# A nanobody against a betaproteobacterial anti-anti-sigma factor

The starting nanobody sat across a helix and the neighbouring loops of its target, an anti-anti-sigma factor from Betaproteobacteria. All structures and binding effects described here were computed, and none was measured.

Target sequence: MPVSEKTRDGGKVLCINGGMTIFEAVELREQLSAALTAAPERLAVDLSGVEEIDTAGTQLLIALKRQAAKEGKALEYCLHSAAVLGVIDLLNLAGALGDPVLVASAG

Starting nanobody, numbered sequentially rather than by an antibody scheme: QVQLQESGGGLVQPGGSLRLSCAASGSTGGLAVMGWYRQDPGKGRELVALITSSGRTDYAGSVKGRFTISRDNAKNTVYLEMSSLKPEDTAVYYCNAGRFISLLHMTEFWGQGTQVTVSS

Predicted structure:
Amino acid sequence: MPVSEKTRDGGKVLCINGGMTIFEAVELREQLSAALTAAPERLAVDLSGVEEIDTAGTQLLIALKRQAAKEGKALEYCLHSAAVLGVIDLLNLAGALGDPVLVASAG
Amino acid sequence: QVQLQESGGGLVQPGGSLRLSCAASGSTGGLAVMGWYRQDPGKGRELVALITSSGRTDYAGSVKGRFTISRDNAKNTVYLEMSSLKPEDTAVYYCNAGRFISLLHMTEFWGQGTQVTVSS
């Protein structure tokens, strides 16, 4: 399964393994969006297993942050693979993904 | 291509400190990300820390506050300063580096690993 769960400090962490590309985007969006909606206050997502990411995967990460802000929930990307971290740095996405919107409560 | 050489592993008592180094050689232009993974016997490889060429870092929660990653871009060398070491930090530590070869496509390089053992 491309999305799995593990427990950290008594909380649920979703782990993404494999690709975050156009080929996985529809299924990932459905699974992650539903998990975010079901979460009572916060969701942690571990991206360290993401082996490949493209524009579709990048847009999904941004879209989930926007959804979390709309639902008043804390979404954290708690770890990043080299591919994901490199893309964040290359495209200068730290502000969009690093929780300024989430921490600021829709600020 | 790119060769990664780790050093600095060893045996240390709980609460101790070690500093790992990893030097990249060969065709080292454009190493966008460098860092460290670790692996226990019979388990998958897990991320420890990563650092980009601009200095952006990421740390596993289990090591945050105890480990510090840094890099010297001129020397193409990444360092991991480990303090307050625990028996659960025992693993083979692998150096990792990545370079973009096309838009959003990263190729990765791996070292041979260095053993860190935390035991009394």

CDR2 ran along the target's Leu85, anchored by polar contacts to target His80 at one end and Asp89 at the other. CDR3 laid Phe100 and Leu104 over the surface around target Val87, while the nanobody's Val33, Leu50 and Met106 gathered on target Ala82. Each mutant was made from the best design so far, the parent sequence, and compared with it.

## The CDR2 contact with Asp89 and the CDR3 patch at Val87

R56E with E108K came out far behind in the prediction. The nanobody's Arg56 had packed on target Leu85 and Ile88 and formed a salt bridge with Asp89, whereas its Glu108 only grazed target Ala82 and Ala83. The mutant could not be placed reliably, but a glutamate beside Asp89 would be expected to repel it.

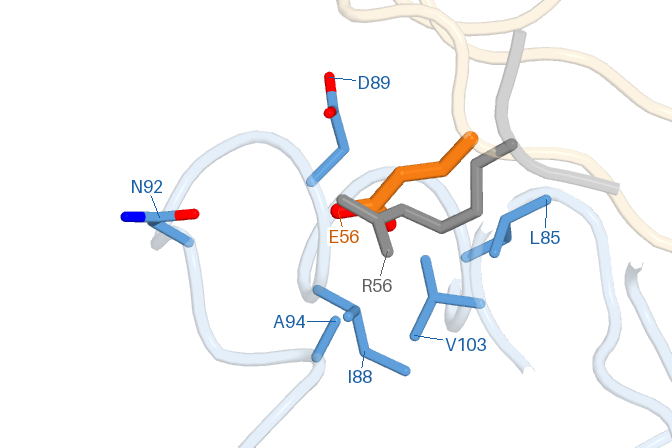
R56E near target Leu85, Ile88 and Asp89, with the old side chain gray, the new one orange and target residues blue. Here and below, any dashes link polar atoms that lie close in one sampled model; the discussion ignores those that don't recur across predictions.

The combination T52S, Y59G, N96R and L104N fell behind in the prediction, with no dependable pose. The nanobody's Thr52 had hydrogen-bonded to target Asp89 and packed on Leu85, and its Leu104 had covered target Asp54, Thr55 and Val87. The other two positions were peripheral. Serine keeps the hydroxyl but loses a methyl, and asparagine is polar, so both may have given up nonpolar packing.

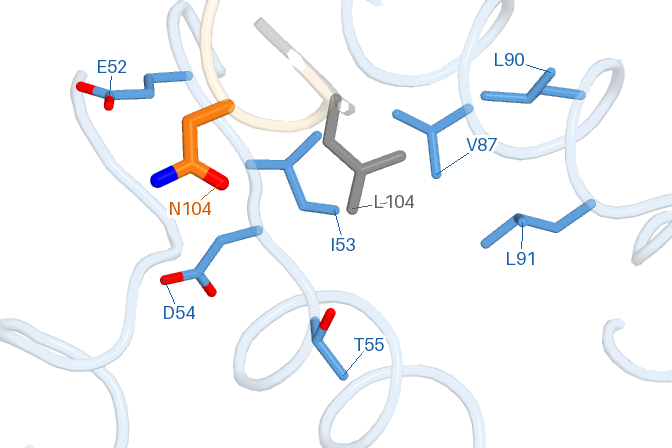
L104N beside target Asp54, Thr55 and Val87.

The prediction put L50V with L104T far behind. The nanobody's Leu50 had rested on target Ser81, Ala82 and Leu85, so two contacting leucines were shortened at once. No trustworthy complex emerged to separate their effects, though threonine might have covered target Val87 less well.

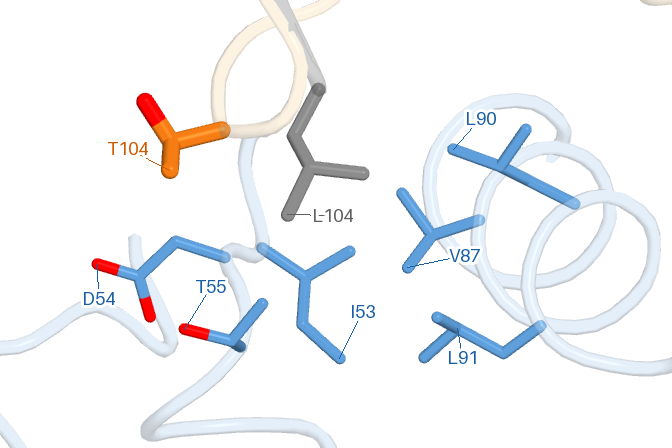
L104T near target Thr55, Val87 and Leu90.

S54N and F100H together came out behind. The nanobody's Ser54 had hydrogen-bonded to target Asp89, and its Phe100 had lain on target Gly86, Val87 and Leu90. The new arrangement was uncertain, but a smaller, more polar ring would seem a poorer match for that hydrophobic stretch of helix.

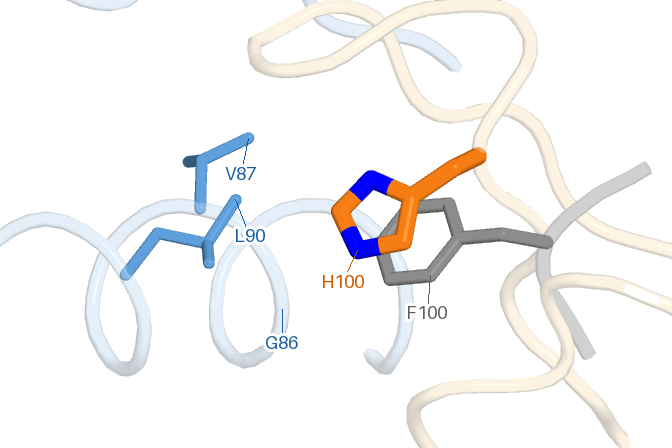
F100H with target Gly86, Val87 and Leu90.

A mutant carrying S53Y, Y59D, L104Q and M106V landed far behind, and its position on the target was unresolved. The two CDR2 residues had made only glancing contact. In CDR3, glutamine brought an amide to the site facing target Val87, and valine shortened the side chain that had reached target Ala82. Either could have loosened the loop's grip.

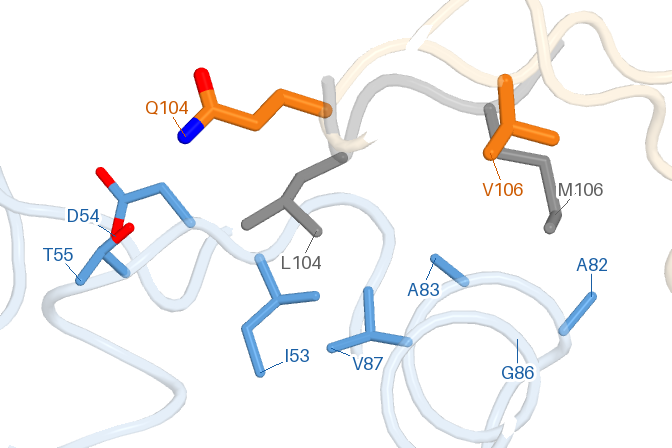
L104Q and M106V laid onto the parent pose, near target Thr55, Ala82 and Val87.

## The helix face from His80 to Leu90

L50Q with R56D also came out far behind in the prediction. Both original side chains had packed on target Leu85. There was no reliable new pose, but the parent's geometry would put a polar amide against that leucine and a carboxylate near target Asp89, both plausible liabilities.

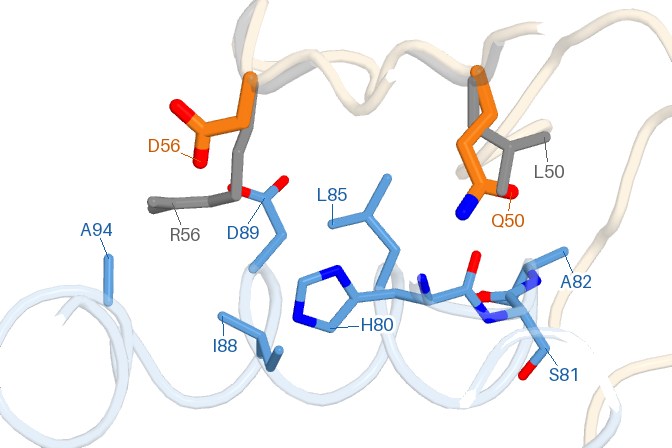
R56D and L50Q laid onto the parent pose, near target Ala82, Leu85 and Asp89.

Combining V33I, L50G, S54N and F100L left the design far behind, without a convincing docked position. Glycine removed the side chain over target Ala82 and Leu85, and leucine replaced the flat ring over target Gly86. The nanobody's contacts from Val33 to target Ala82 and from Ser54 to target Asp89 were also altered, so no single cause could be assigned.

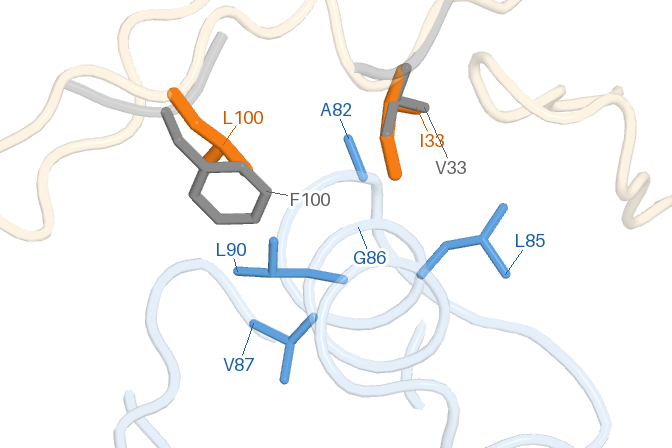
F100L and V33I laid onto the parent pose, near target Ala82, Gly86 and Leu90.

D58T with F100V trailed far behind the parent sequence. The nanobody's Asp58 had hydrogen-bonded to both the side chain and backbone of target His80, while packing on Leu79 and Leu85. The pose was too uncertain to read, but threonine can hardly reproduce a carboxylate's bonding, and valine offers much less surface than phenylalanine.

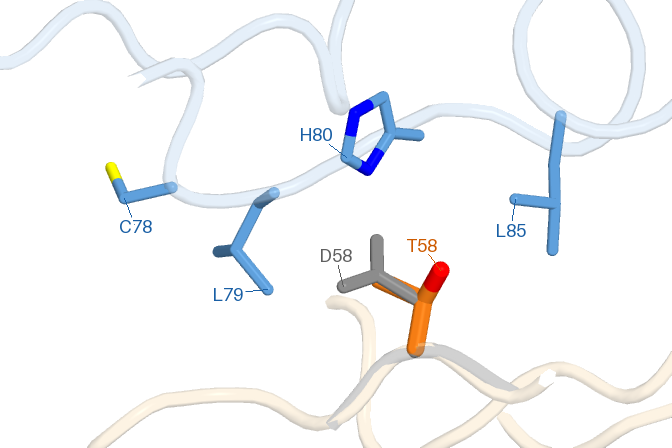
D58T laid onto the parent pose, beside target Leu79, His80 and Leu85.

The prediction placed R56T, D58I, Y59L and F100N far behind as a group and gave no settled complex. The nanobody's Tyr59 had only brushed target Leu79, but the other three were substantial contacts. Isoleucine has no side-chain group to bond with target His80, threonine offers less packing near target Asp89, and asparagine is a polar partner for target Val87 and Leu90.

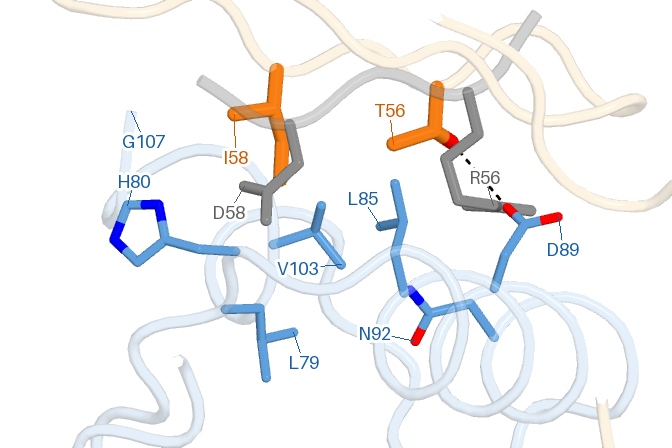
D58I and R56T near target His80, Leu85 and Asp89.

R56L with T57I came out ahead in the prediction and became the parent sequence. The nanobody's Leu56 packed against target Asp89 in place of the salt bridge, while position 57 had no persistent target contact before or after. Its Asp58 lost packing on target His80 but kept the hydrogen bonds. The salt bridge was therefore dispensable here. The contacts did not explain the gain, and neither mutation was tried alone.

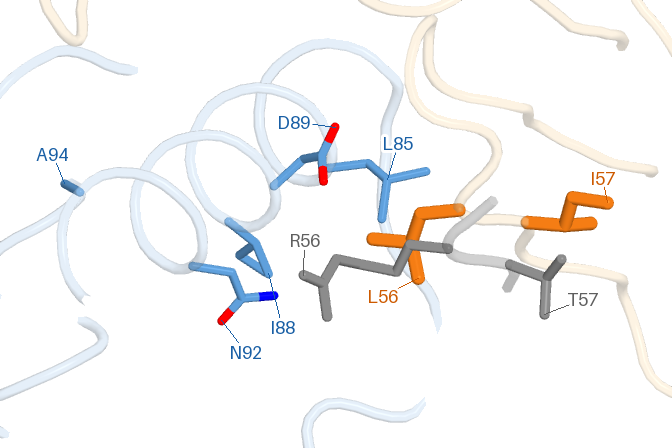
R56L and T57I near target Leu85, Ile88, Asp89 and Ala94.

## CDR3 and the surface around Ala82

On this new parent, L50R, S54T, F100Y and E108S came out far behind, with no credible pose. Arginine brought bulk and charge to the site over target Ala82 and Leu85, and tyrosine added a hydroxyl to the ring facing the helix. Those were plausible costs, although threonine also altered a hydrogen-bonding partner of target Asp89, and serine replaced a marginal contact with Ala82.

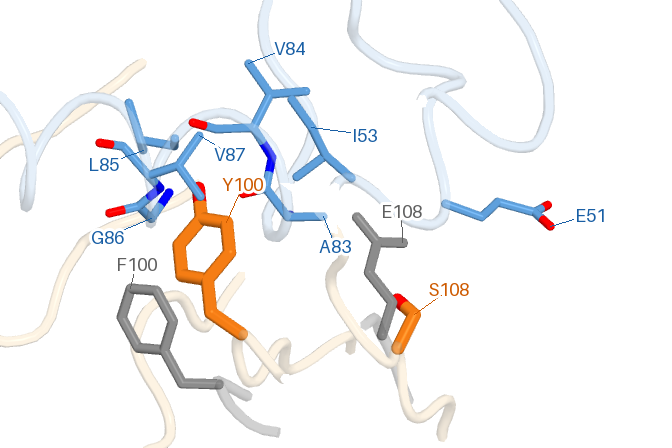
F100Y and E108S laid onto the parent pose, near target Glu51, Ala83, Gly86 and Val87.

The CDR3 mutations N96Y, G98R, L104V and T107A put the design far behind in the prediction. Of these positions, only the nanobody's Leu104 had packed appreciably, against target Val87. The mutant could not be docked with confidence. Valine may have been too short, or the large residues at 96 and 98 may have disturbed the loop.

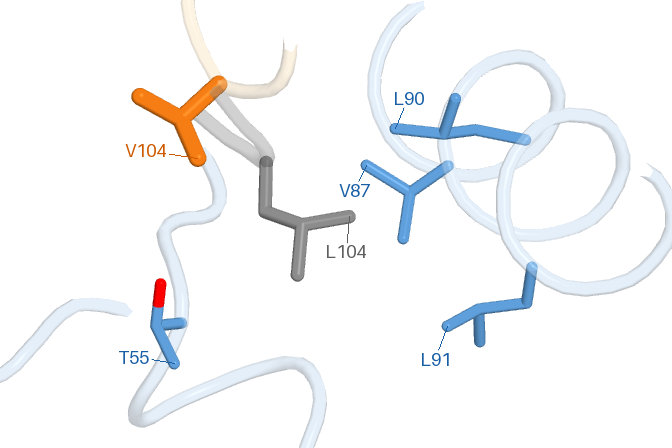
L104V near target Thr55, Val87 and Leu90.

D58N, N96S, F100Y and L103F likewise came out far behind and left the binding mode unclear. The nanobody's Asn96 and Leu103 had been fringe contacts, and its Phe100 again gained a hydroxyl. Asparagine preserves aspartate's size but turns one acceptor into a donor and removes the charge, which could have upset the bonding to target His80.

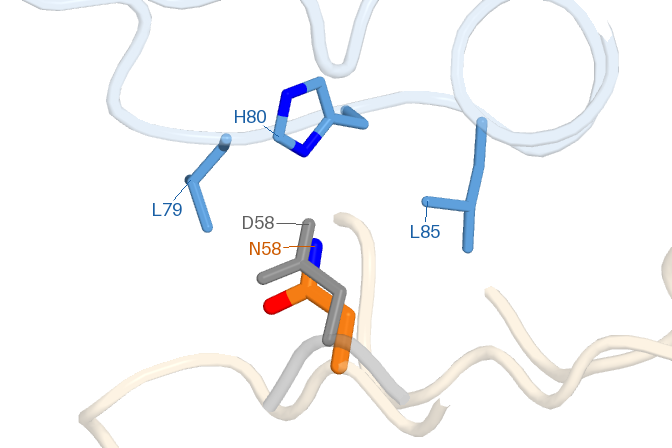
D58N beside target Leu79, His80 and Leu85.

With T52D, L56I, G98A and E108L, the design fell behind in the prediction. The nanobody's Ala98 now touched target Ala82, and its Leu108 packed on target Glu51, Ala82 and Ala83. In CDR2, however, Asp52 replaced a hydrogen bond to target Asp89 with a close like charge, and Ile56 scarcely reached that residue. Hydrogen bonds from nanobody Ser54 to target Asp89 and from nanobody Asp58 to the target His80 backbone also disappeared. These losses probably outweighed the new packing.

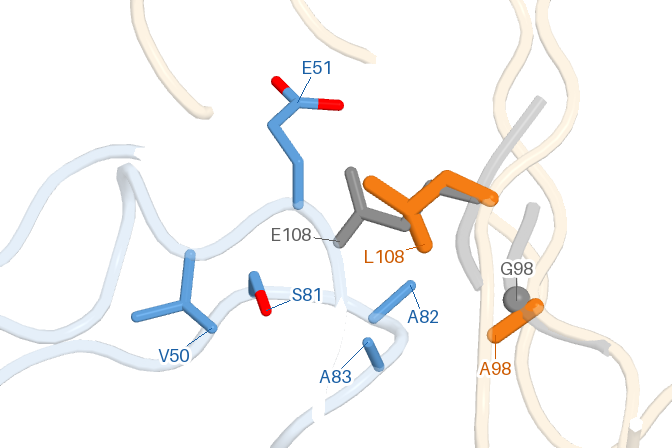
E108L and G98A near target Glu51, Ala82 and Ala83.

T107V with E108L came out behind too. Nanobody position 107 stayed clear of the target, and this time Leu108 only skimmed target Ala82, as the glutamate had. The nanobody's Ile57 gained packing on target Leu102, and its Asp58 on target Leu85, so the contacts offered no evident reason for the decline.

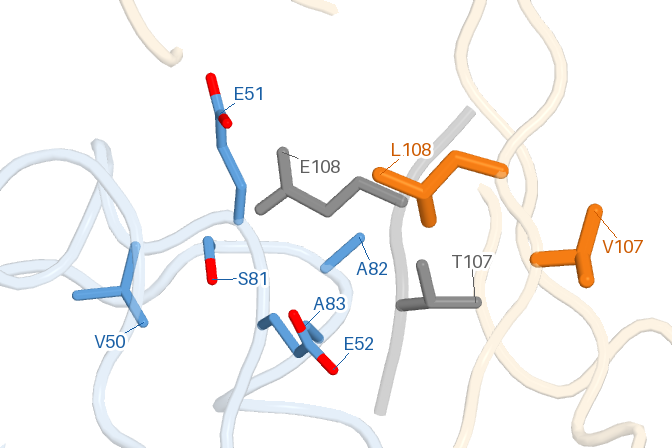
E108L and T107V near target Glu51, Ala82 and Ala83.

## The hydrophobic contacts along the helix

The pair L56W and L104F dropped far behind in the prediction. The nanobody's two leucines had packed on target Asp89 and Val87 respectively. With no reliable model of the mutant, crowding by one or both aromatic rings was only a plausible explanation.

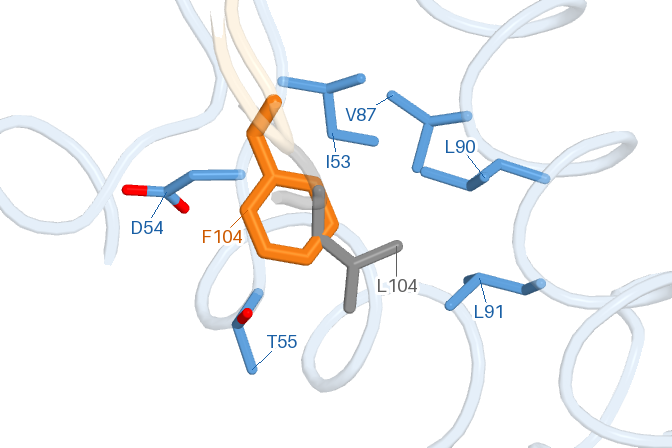
L104F near target Thr55, Val87, Leu90 and Leu91.

L50F with A97V came out behind the parent sequence. The nanobody's Phe50 kept contact with target Ala82 but lost the leucine's packing on Ser81 and Leu85, and position 97 remained outside the interface. Nanobody Asp58 regained packing on target His80, while framework Leu47 lost target Leu79. The rigid ring may have fitted this spot less well than an aliphatic side chain.

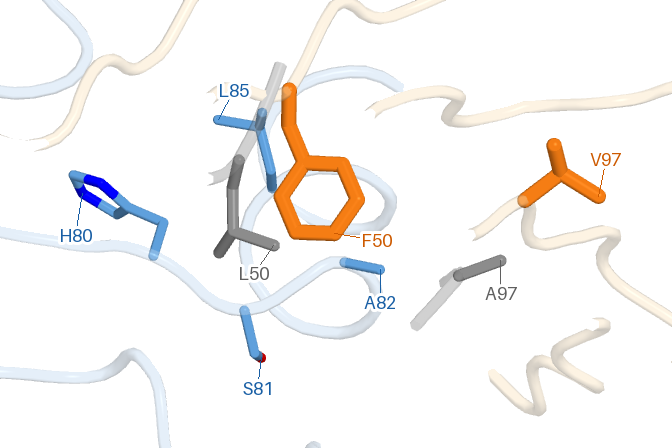
L50F and A97V near target Ser81, Ala82 and Leu85.

The prediction also put L104I with E108N behind. The nanobody's Ile104 touched target Asp54 and Thr55 as well as the Val87 that leucine had contacted, while its Asn108 made only slight contact with target Glu51 and Ala82. Broader contact did not bring a better result, and the model did not show why.

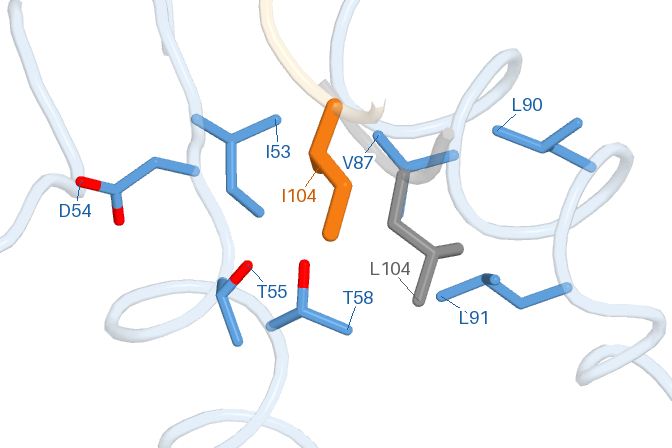
L104I near target Asp54, Thr55 and Val87.

V33A, L50V, L103D and E108L came out ahead in the prediction and were carried forward. The nanobody's Ala33 stayed on target Ala82, and its Val50 kept target Ala82 and Leu85 while releasing Ser81. Its Leu108 packed on target Glu51, Ala82 and Ala83, and its Asp103 gave up the leucine's faint contact with target Leu90.

Elsewhere, nanobody Ser54 gained a backbone hydrogen bond to target Asp89, Ile57 packed on target Leu102 and Met106 reached target Gly86, while Leu104 left target Val87. Smaller residues at 33 and 50 may have let the helix settle differently. L50V and E108L had both appeared in mutants that fell behind, so any benefit seemed to depend on their company.

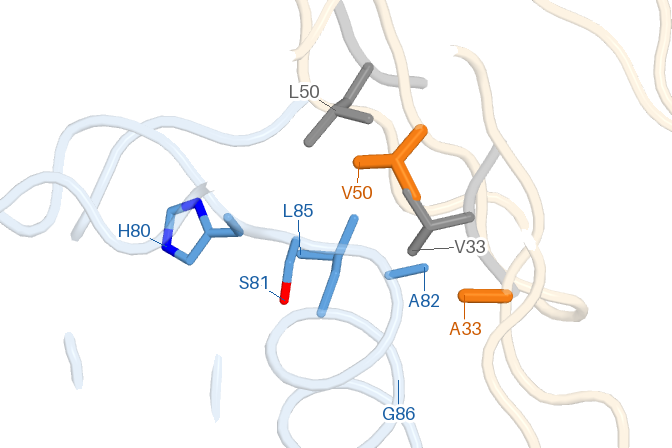
L50V and V33A near target Ser81, Ala82 and Leu85.

## The interface as a whole

That mutant was the best overall and came out far ahead of the starting design in the prediction. It carried V33A, L50V, R56L, T57I, L103D and E108L.

Final nanobody: QVQLQESGGGLVQPGGSLRLSCAASGSTGGLAAMGWYRQDPGKGRELVAVITSSGLIDYAGSVKGRFTISRDNAKNTVYLEMSSLKPEDTAVYYCNAGRFISDLHMTLFWGQGTQVTVSS

Its modelled interface, which was moderately confident, extended onto the loops flanking the helix. Nanobody Gly55 and Ile57 paired backbone to backbone with target Ala104 and Leu102, and Met106 did so with target Ile53. Nanobody His105 hydrogen-bonded to target Glu52, and framework Tyr37 to the backbone of target Ser48.

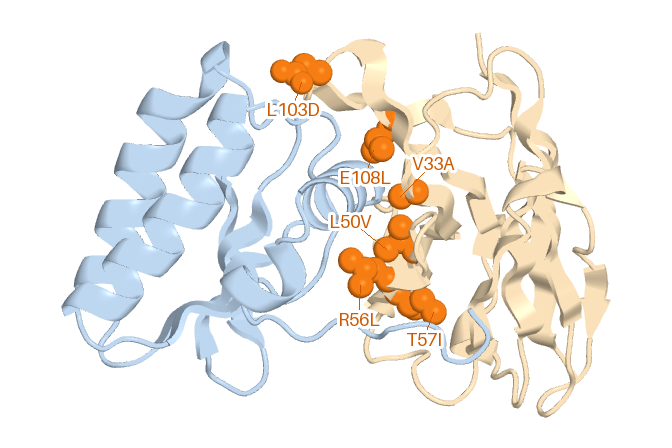
The final complex, with the target pale blue, the nanobody pale orange and side chains that differ from the start as orange spheres.

## What the target wants

The predictions favor a hydrophobic cover for the target helix, with a polar anchor at each end. Target Asp89 suited the neutral hydroxyls of nanobody Thr52 and Ser54, and target His80 suited the carboxylate of nanobody Asp58. Between them, target Ala82 and Leu85 accepted compact aliphatic residues at nanobody positions 33 and 50. Leu56 covered target Leu85, Asp89 and Ala94 without needing a positive charge.

In CDR3, the predictions favor keeping Phe100 and Leu104, which ended up against target Leu90 and, for Leu104, Leu91. Every mutant that replaced either came out behind. Met106 spanned target Ile53, Ala83, Gly86 and Val87, and Leu108 could add packing around target Ala83 in the right setting.

The features to avoid are acidic residues at nanobody 52 or 56, glycine or polar or bulky residues at 50, tryptophan at 56, and loss of the aspartate at 58. Since every mutation came with others, these predicted preferences are inferred from combinations and remain unproven for single residues.